The target was an Smr/MutS family protein from Streptomyces, possibly a single domain of it.

Target sequence: MHPIFRNNRDIELALRETLFRAASTGVDVVEIIPGKGTGRLKKRVLTFLAQRHIKKLYLRVETDATNAGRILVHLR

Starting nanobody, numbered sequentially along the chain: QVQLQESGGGLVQAGGSLRLSCAASGNLSDINIMGWYRQAPGKERELVAGILIEGETFYADSVKGRFTISRDNAKNTVYLQMNSLKPEDTAVYYCAVRGYSPDNKDDFYFYWGQGTQVTVSS

The two are predicted to dock like this:
């Protein structure tokens, strides 16, 4: 899944809704691609995922050195 | 094991209201999501509303502003208040909870109720 982000509030709301829906429907993995900018959005996404109430939605987060613009959130 | 029992379904006129209840019992310590789902004839089951153990909620776009999910932790019960009902809301409504798999703590597992029919007539 590849959400389009316009500002900080939109990003967090979209991620929360995406993860909540995915977790609630039994999806295996959510793929987040923050893009290739300065890395600020990737850091923002990782910080968002580290929140205690968000961590309950998933099992683990994977970042791939061979595809550094990709974050995989494993729900199963 | 977790067991779920839905109640509160029935026949109602368009514009009316119903309140669904889902009583949960069994080993509830690992539950992290509770939710309401519905399935109309010929359609796939869809998420209607969900609630985290900490109280955050989510709603399908088709029901936002009309439906409210809530929970009573003391009774281990989740509610779906359905207002301004439309014929399109006609479906079997299921309660479900997600927790860790009983056999594998590295996986999540869903426990489902039997469903309750909601029929909205024009």

All structures and binding effects described here were predicted by computation, and none was measured at the bench.

## Phe110Leu

What Phe110Leu did, basically, was reduce predicted binding. In the starting binder, Phe110 of CDR3 lay against target Ser24 and Gly26. The variant could not be placed reliably on the target, so I can only infer that leucine replaced the flat ring poorly while offering no polar interaction in return.

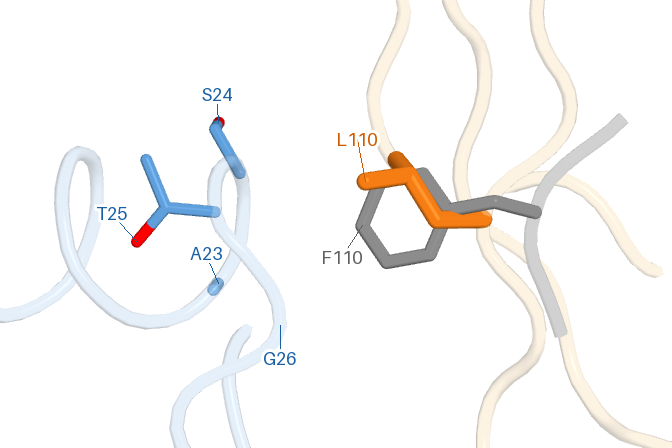
Phe110Leu beside target Ala23 to Gly26, with the old side chain gray, the new one orange and target residues blue. In every panel, a dashed line is a polar contact in that particular model; the discussion ignores those that don't recur across predictions.

## Ile33Val

In the Ile33Val variant, predicted recognition of the target was poorer than in the starting design. Ile33, in the binder's CDR1, rested on target Ala23. Valine is just one carbon smaller, yet no convincing complex emerged, suggesting that the contact needed isoleucine's full reach.

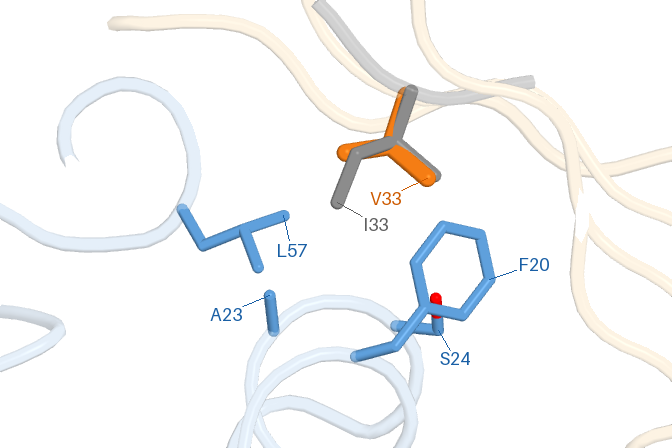
Ile33Val among target Phe20, Ala23, Ser24 and Leu57.

## Thr57Ile

Thr57Ile was classed as neutral for predicted affinity. The binder's CDR2 threonine only grazed target Arg16 and Phe20, and isoleucine merely brushed Phe20, while binder Glu54 lost its packing against target Lys56. There was apparently little here for a greasier side chain to bury, and the starting design stayed.

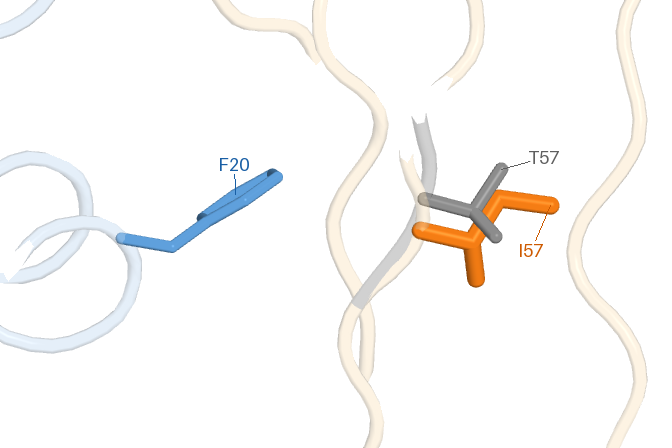
Thr57Ile next to target Phe20.

## Arg98Gly

With Arg98Gly, the nanobody was predicted to rank below the starting design as a binder. Its CDR3 Arg98 had hydrogen-bonded to the backbone of target Lys56 and Leu57. Glycine has no side chain to make such bonds and may also have loosened the loop; the variant had no dependable binding orientation.

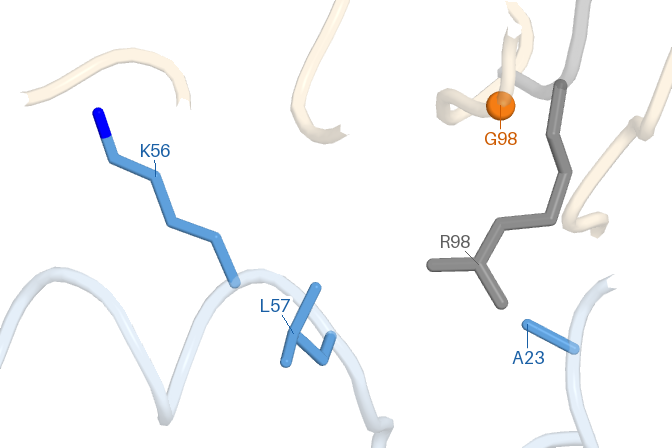
Arg98Gly with target Ala23, Lys56 and Leu57.

## Asn32Gln

The effect of Asn32Gln was to weaken modelled binding. Binder Asn32, in CDR1, made only glancing contact with target Lys56, and moving its amide out by one carbon left the complex uncertain. So faint a contact did not explain the loss.

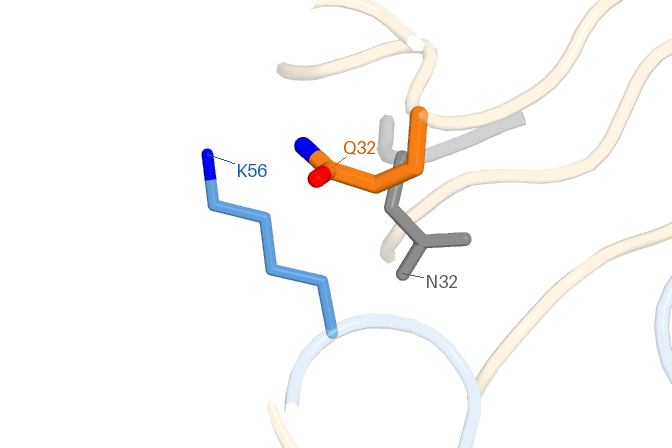
Asn32Gln near target Lys56.

## Asn32Ser + Tyr100Gly

In the Asn32Ser + Tyr100Gly variant, computed recognition was poorer, so the starting design remained the best so far. Binder Asn32 had skimmed target Lys56, and CDR3 Tyr100 had skimmed target Leu59. The variant gave no trustworthy arrangement to compare. Altered loop shape or flexibility was a possible cause, but neither substitution could be blamed alone.

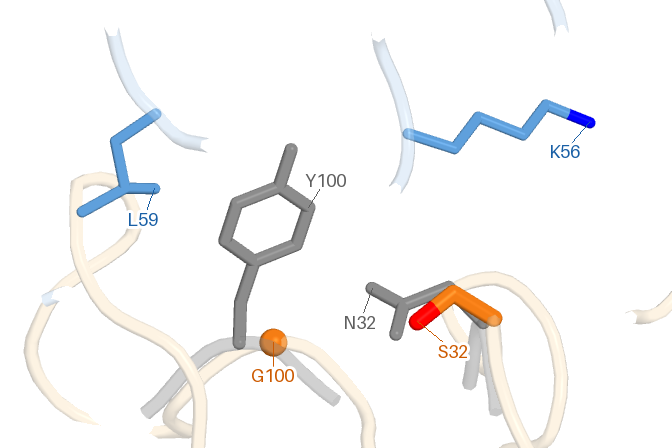
Asn32Ser + Tyr100Gly with target Lys56 and Leu59.

## Tyr100Arg

Tyr100Arg came out as affinity-enhancing in the prediction and became the best design so far. Where tyrosine had hardly reached target Leu59, arginine hydrogen-bonded to the backbone of target Tyr58. A long, flexible donor suits exposed carbonyls, which probably helped.

Neighbouring contacts shifted too. Binder Asn32 gained a bond to the backbone of target Lys56, while binder Arg98 traded its own bond there for packing and a backbone bond at target Ala23. Binder Glu54 no longer lay against Lys56.

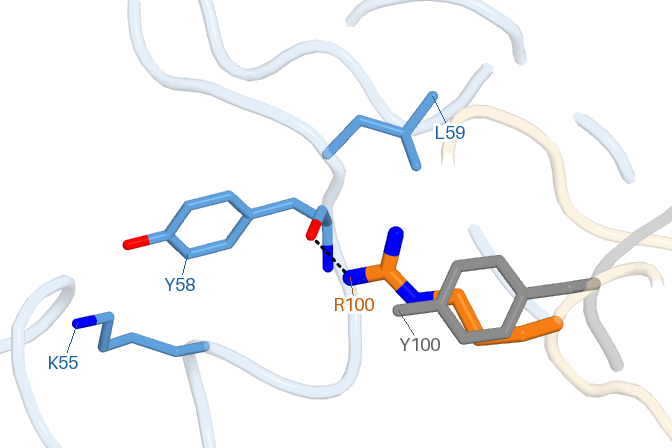
Tyr100Arg beside target Lys55, Tyr58 and Leu59.

## Glu56Arg + Arg98Asn

With Glu56Arg + Arg98Asn, predicted binding fell far below that of the best design so far. Binder Glu56, in CDR2, had formed a salt bridge with target Arg16, and binder Arg98 had bonded to the backbone of target Ala23, Leu57 and Leu75. No reliable complex was found. Arginine facing Arg16 would be repelled, and asparagine was probably too short to span those backbone groups, but their shares of the damage could not be separated.

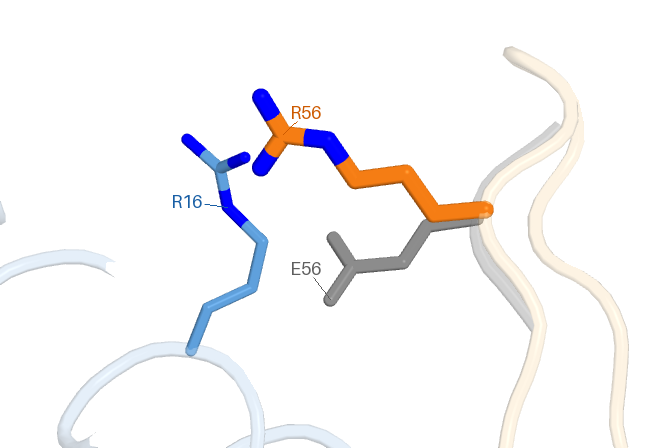
Glu56Arg near target Arg16, with the variant superimposed on the earlier design's pose.

## Phe58Leu

What Phe58Leu did was boost predicted binding, and it was carried forward with Arg100. At this CDR2 position, leucine nestled against the same target residues as phenylalanine had: Glu17, Phe20 and Arg21. The smaller side chain may have fitted the helix more comfortably, though the unchanged contacts gave no explanation.

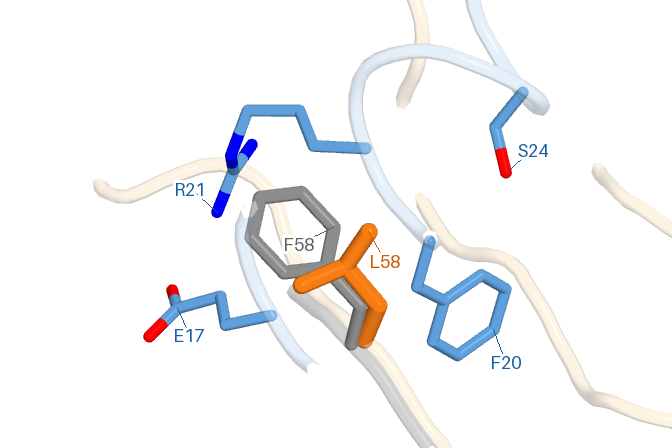
Phe58Leu against target Glu17, Phe20, Arg21 and Ser24.

## Leu58Glu + Asp103Arg

In the Leu58Glu + Asp103Arg variant, modelled recognition was far poorer than in the best design so far. Binder Glu58 made a salt bridge with target Arg21, but it also sat against target Phe20 and close to the negative Glu17. Repulsion and partial burial of a charge plausibly outweighed the bridge. Binder position 103, in CDR3, had no persistent target contact before or after, although an indirect effect could not be excluded.

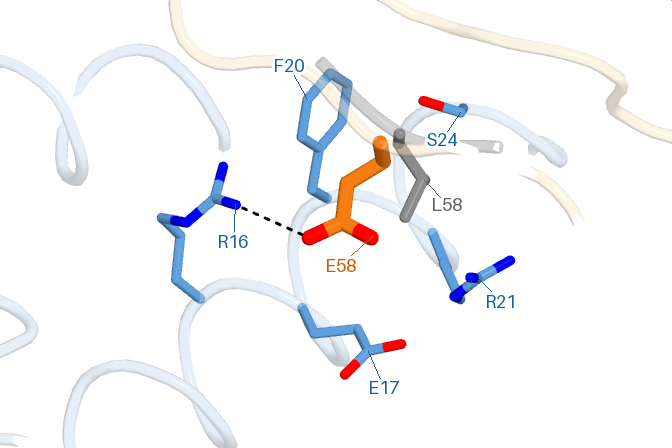
Leu58Glu among target Arg16, Glu17, Phe20, Arg21 and Ser24.

## Leu52Phe + Phe110Asn

Leu52Phe + Phe110Asn was classed as enhancing predicted affinity, and both substitutions entered the best design so far. In the binder's CDR2, Leu52 had leaned only on target Phe20, whereas phenylalanine also reached Arg16, His53 and Ile54. In CDR3, Asn110 exchanged the ring's contacts with target Ser24 and Gly26 for hydrogen bonds to the backbone of Ala23 and Ser24, something the leucine side chain tried earlier could not offer.

Elsewhere, binder Asn32, Ile33 and Tyr37 picked up packing against target Lys56, Ser24 and Arg21, respectively, while framework Tyr37 and Leu47 gave up contacts with Ser24. Both substitutions made chemical sense, but the gain belonged to the pair.

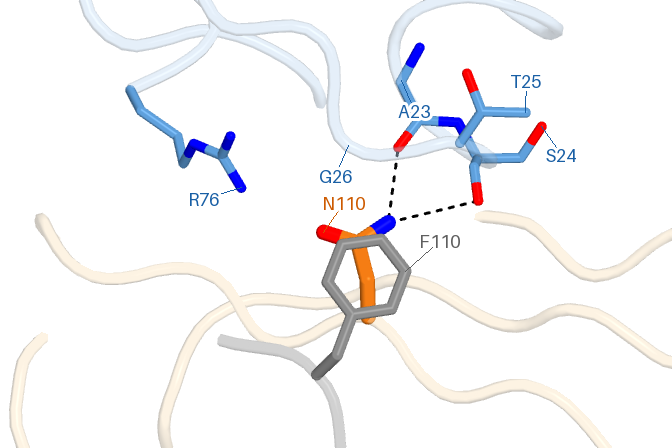
Phe110Asn with target Ala23 to Gly26 and Arg76.

## Phe52Gln

With Phe52Gln, the nanobody was expected to bind far less well than the best design so far. Glutamine kept contact with target Phe20 and bonded to the backbone of His53, but lost the ring's packing against Arg16, His53 and Ile54. Binder Ile33 also came away from target Ala23 and Ser24. New contacts elsewhere, including a bond from the binder's Thr57 backbone to target Arg16, did not compensate. I took this to mean that broad nonpolar coverage mattered more here than a hydrogen bond.

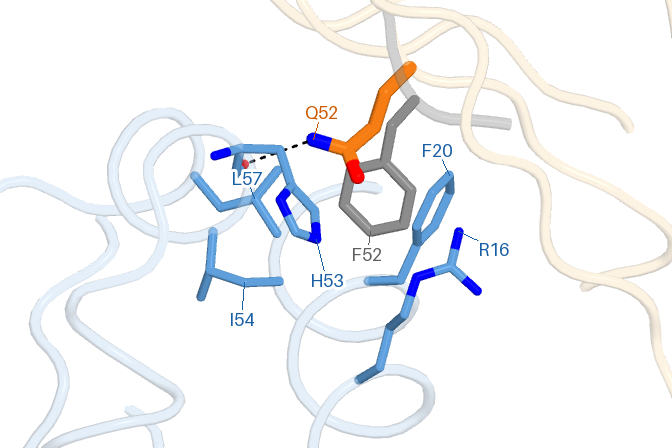
Phe52Gln among target Arg16, Phe20, His53, Ile54 and Leu57.

## Glu56Gln + Arg100Glu

Glu56Gln + Arg100Glu essentially left predicted binding as it was, and was not kept. Binder Gln56 held on to target His53 but lost the salt bridge to Arg16. Binder Arg100 had by now been bonding to the backbone of target Lys55, Lys56 and Tyr58, whereas glutamate only grazed Lys56.

The salt bridge from binder Glu54 to target Lys56 went too, while the binder's Thr57 backbone gained a bond to target Arg16. The contacts did not explain why these losses cost so little.

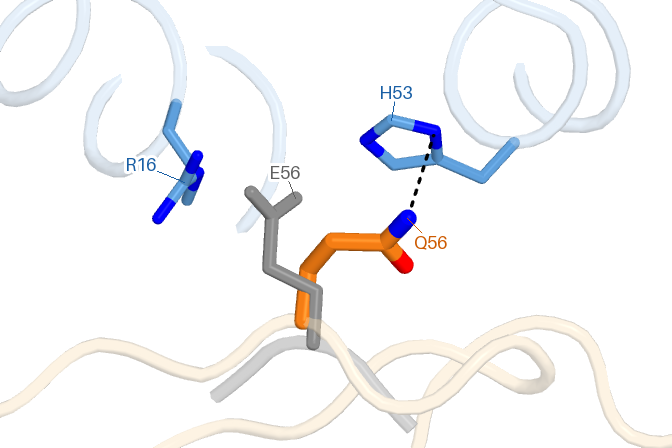
Glu56Gln beside target Arg16 and His53.

## Ile53Tyr

In the Ile53Tyr variant, predicted recognition was intact but no better, so isoleucine stayed. Both side chains at this CDR2 position only brushed target Lys56, suggesting an edge site with room for a ring but little use for one. Binder Asn32 lost its bond to the Lys56 backbone without evident cost.

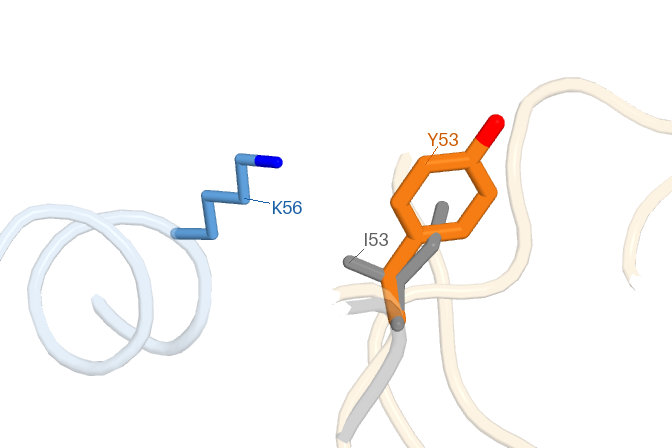
Ile53Tyr near target Lys56.

## Gly50Trp

Gly50Trp was classed as strongly affinity-reducing in the prediction. Binder Gly50, in CDR2, lay just within reach of target Phe20, and with tryptophan there the nanobody found no credible placement. Most likely the indole had no room and obstructed the approach of the target helix.

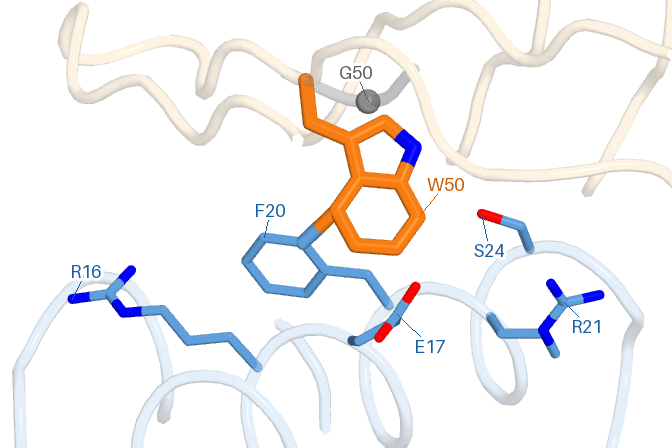
Gly50Trp with target Arg16, Glu17, Phe20, Arg21 and Ser24.

## Phe52Leu + Arg100Tyr

With Phe52Leu + Arg100Tyr, which restored two starting residues, the binder ranked far below the best design so far in predicted binding. Leu52 retained only target Phe20 from the patch the ring had covered, and Tyr100 made no lasting contact in place of arginine's backbone bonds. Binder Ile33 also lost target Ser24, and binder Leu47 lost target Phe20. The drop agreed with the earlier gains, without isolating either position.

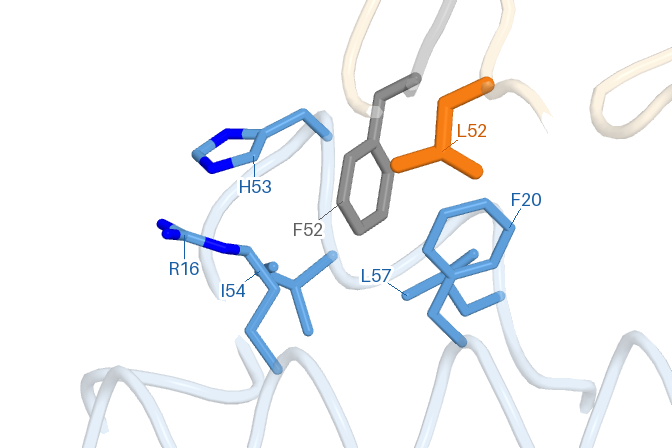
Phe52Leu among target Arg16, Phe20, His53, Ile54 and Leu57.

## Glu54Thr + Asp106Val

What Glu54Thr + Asp106Val did was leave computed binding about where it was, and the pair was not adopted. In the binder's CDR2, Thr54 still lay against target His53 but could not form the salt bridge to Lys56. In CDR3, Val106 scarcely met target Leu59, where aspartate had rested. Binder Asn32 and Phe52 gained contact with target Leu57, perhaps offsetting these and other packing losses.

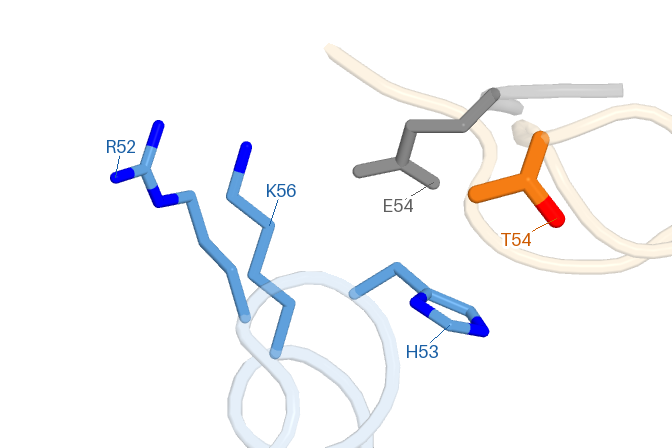
Glu54Thr beside target Arg52, His53 and Lys56.

## The final design and what the target favored

The best design overall carried Leu52Phe + Phe58Leu + Tyr100Arg + Phe110Asn. It was predicted to bind far better than the starting nanobody, with a confidently modelled interface.

Final sequence: QVQLQESGGGLVQAGGSLRLSCAASGNLSDINIMGWYRQAPGKERELVAGIFIEGETLYADSVKGRFTISRDNAKNTVYLQMNSLKPEDTAVYYCAVRGRSPDNKDDFYNYWGQGTQVTVSS

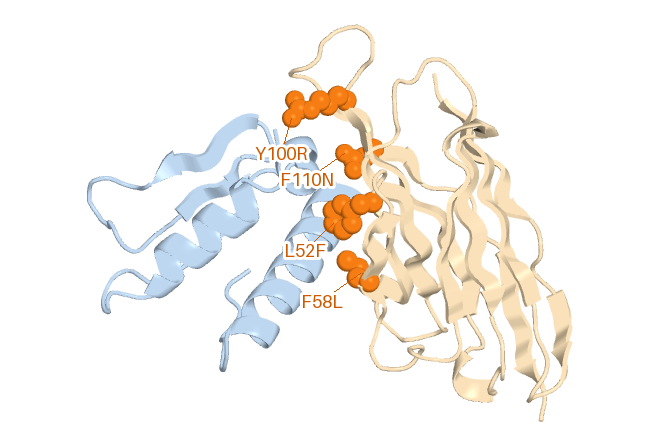
The whole final complex, with the target pale blue, the binder pale orange and side chains that differ from the start as orange spheres.

The predictions favored nonpolar coverage of the target's helices around Phe20 and Leu57. On the binder, that meant isoleucine at 33, an aromatic ring at 52 reaching from target Phe20 to His53 and Ile54, and leucine at 58. Binder Phe108 covered target Leu57 to Leu59 and Leu75, with framework Tyr37, Leu47 and Trp112 adding contacts around target Phe20 to Thr25, although none of these binder positions was varied.

They also favored CDR3 side chains that could hydrogen-bond to the target's backbone: Arg98, Arg100 and, in company with Phe52, Asn110. Arg100 improved on tyrosine but was replaceable in one paired variant. Binder positions 53 and 57 tolerated the substitutions tried, and the salt bridges from Glu54 and Glu56 could be lost with little predicted cost.

The changes to avoid, on these predictions, were bulk at binder Gly50, shortening Ile33 or Arg98, lengthening Asn32, glutamine at 52 and leucine at 110. Paired variants also argued, less directly, against placing like charges opposite target Arg16 or Glu17.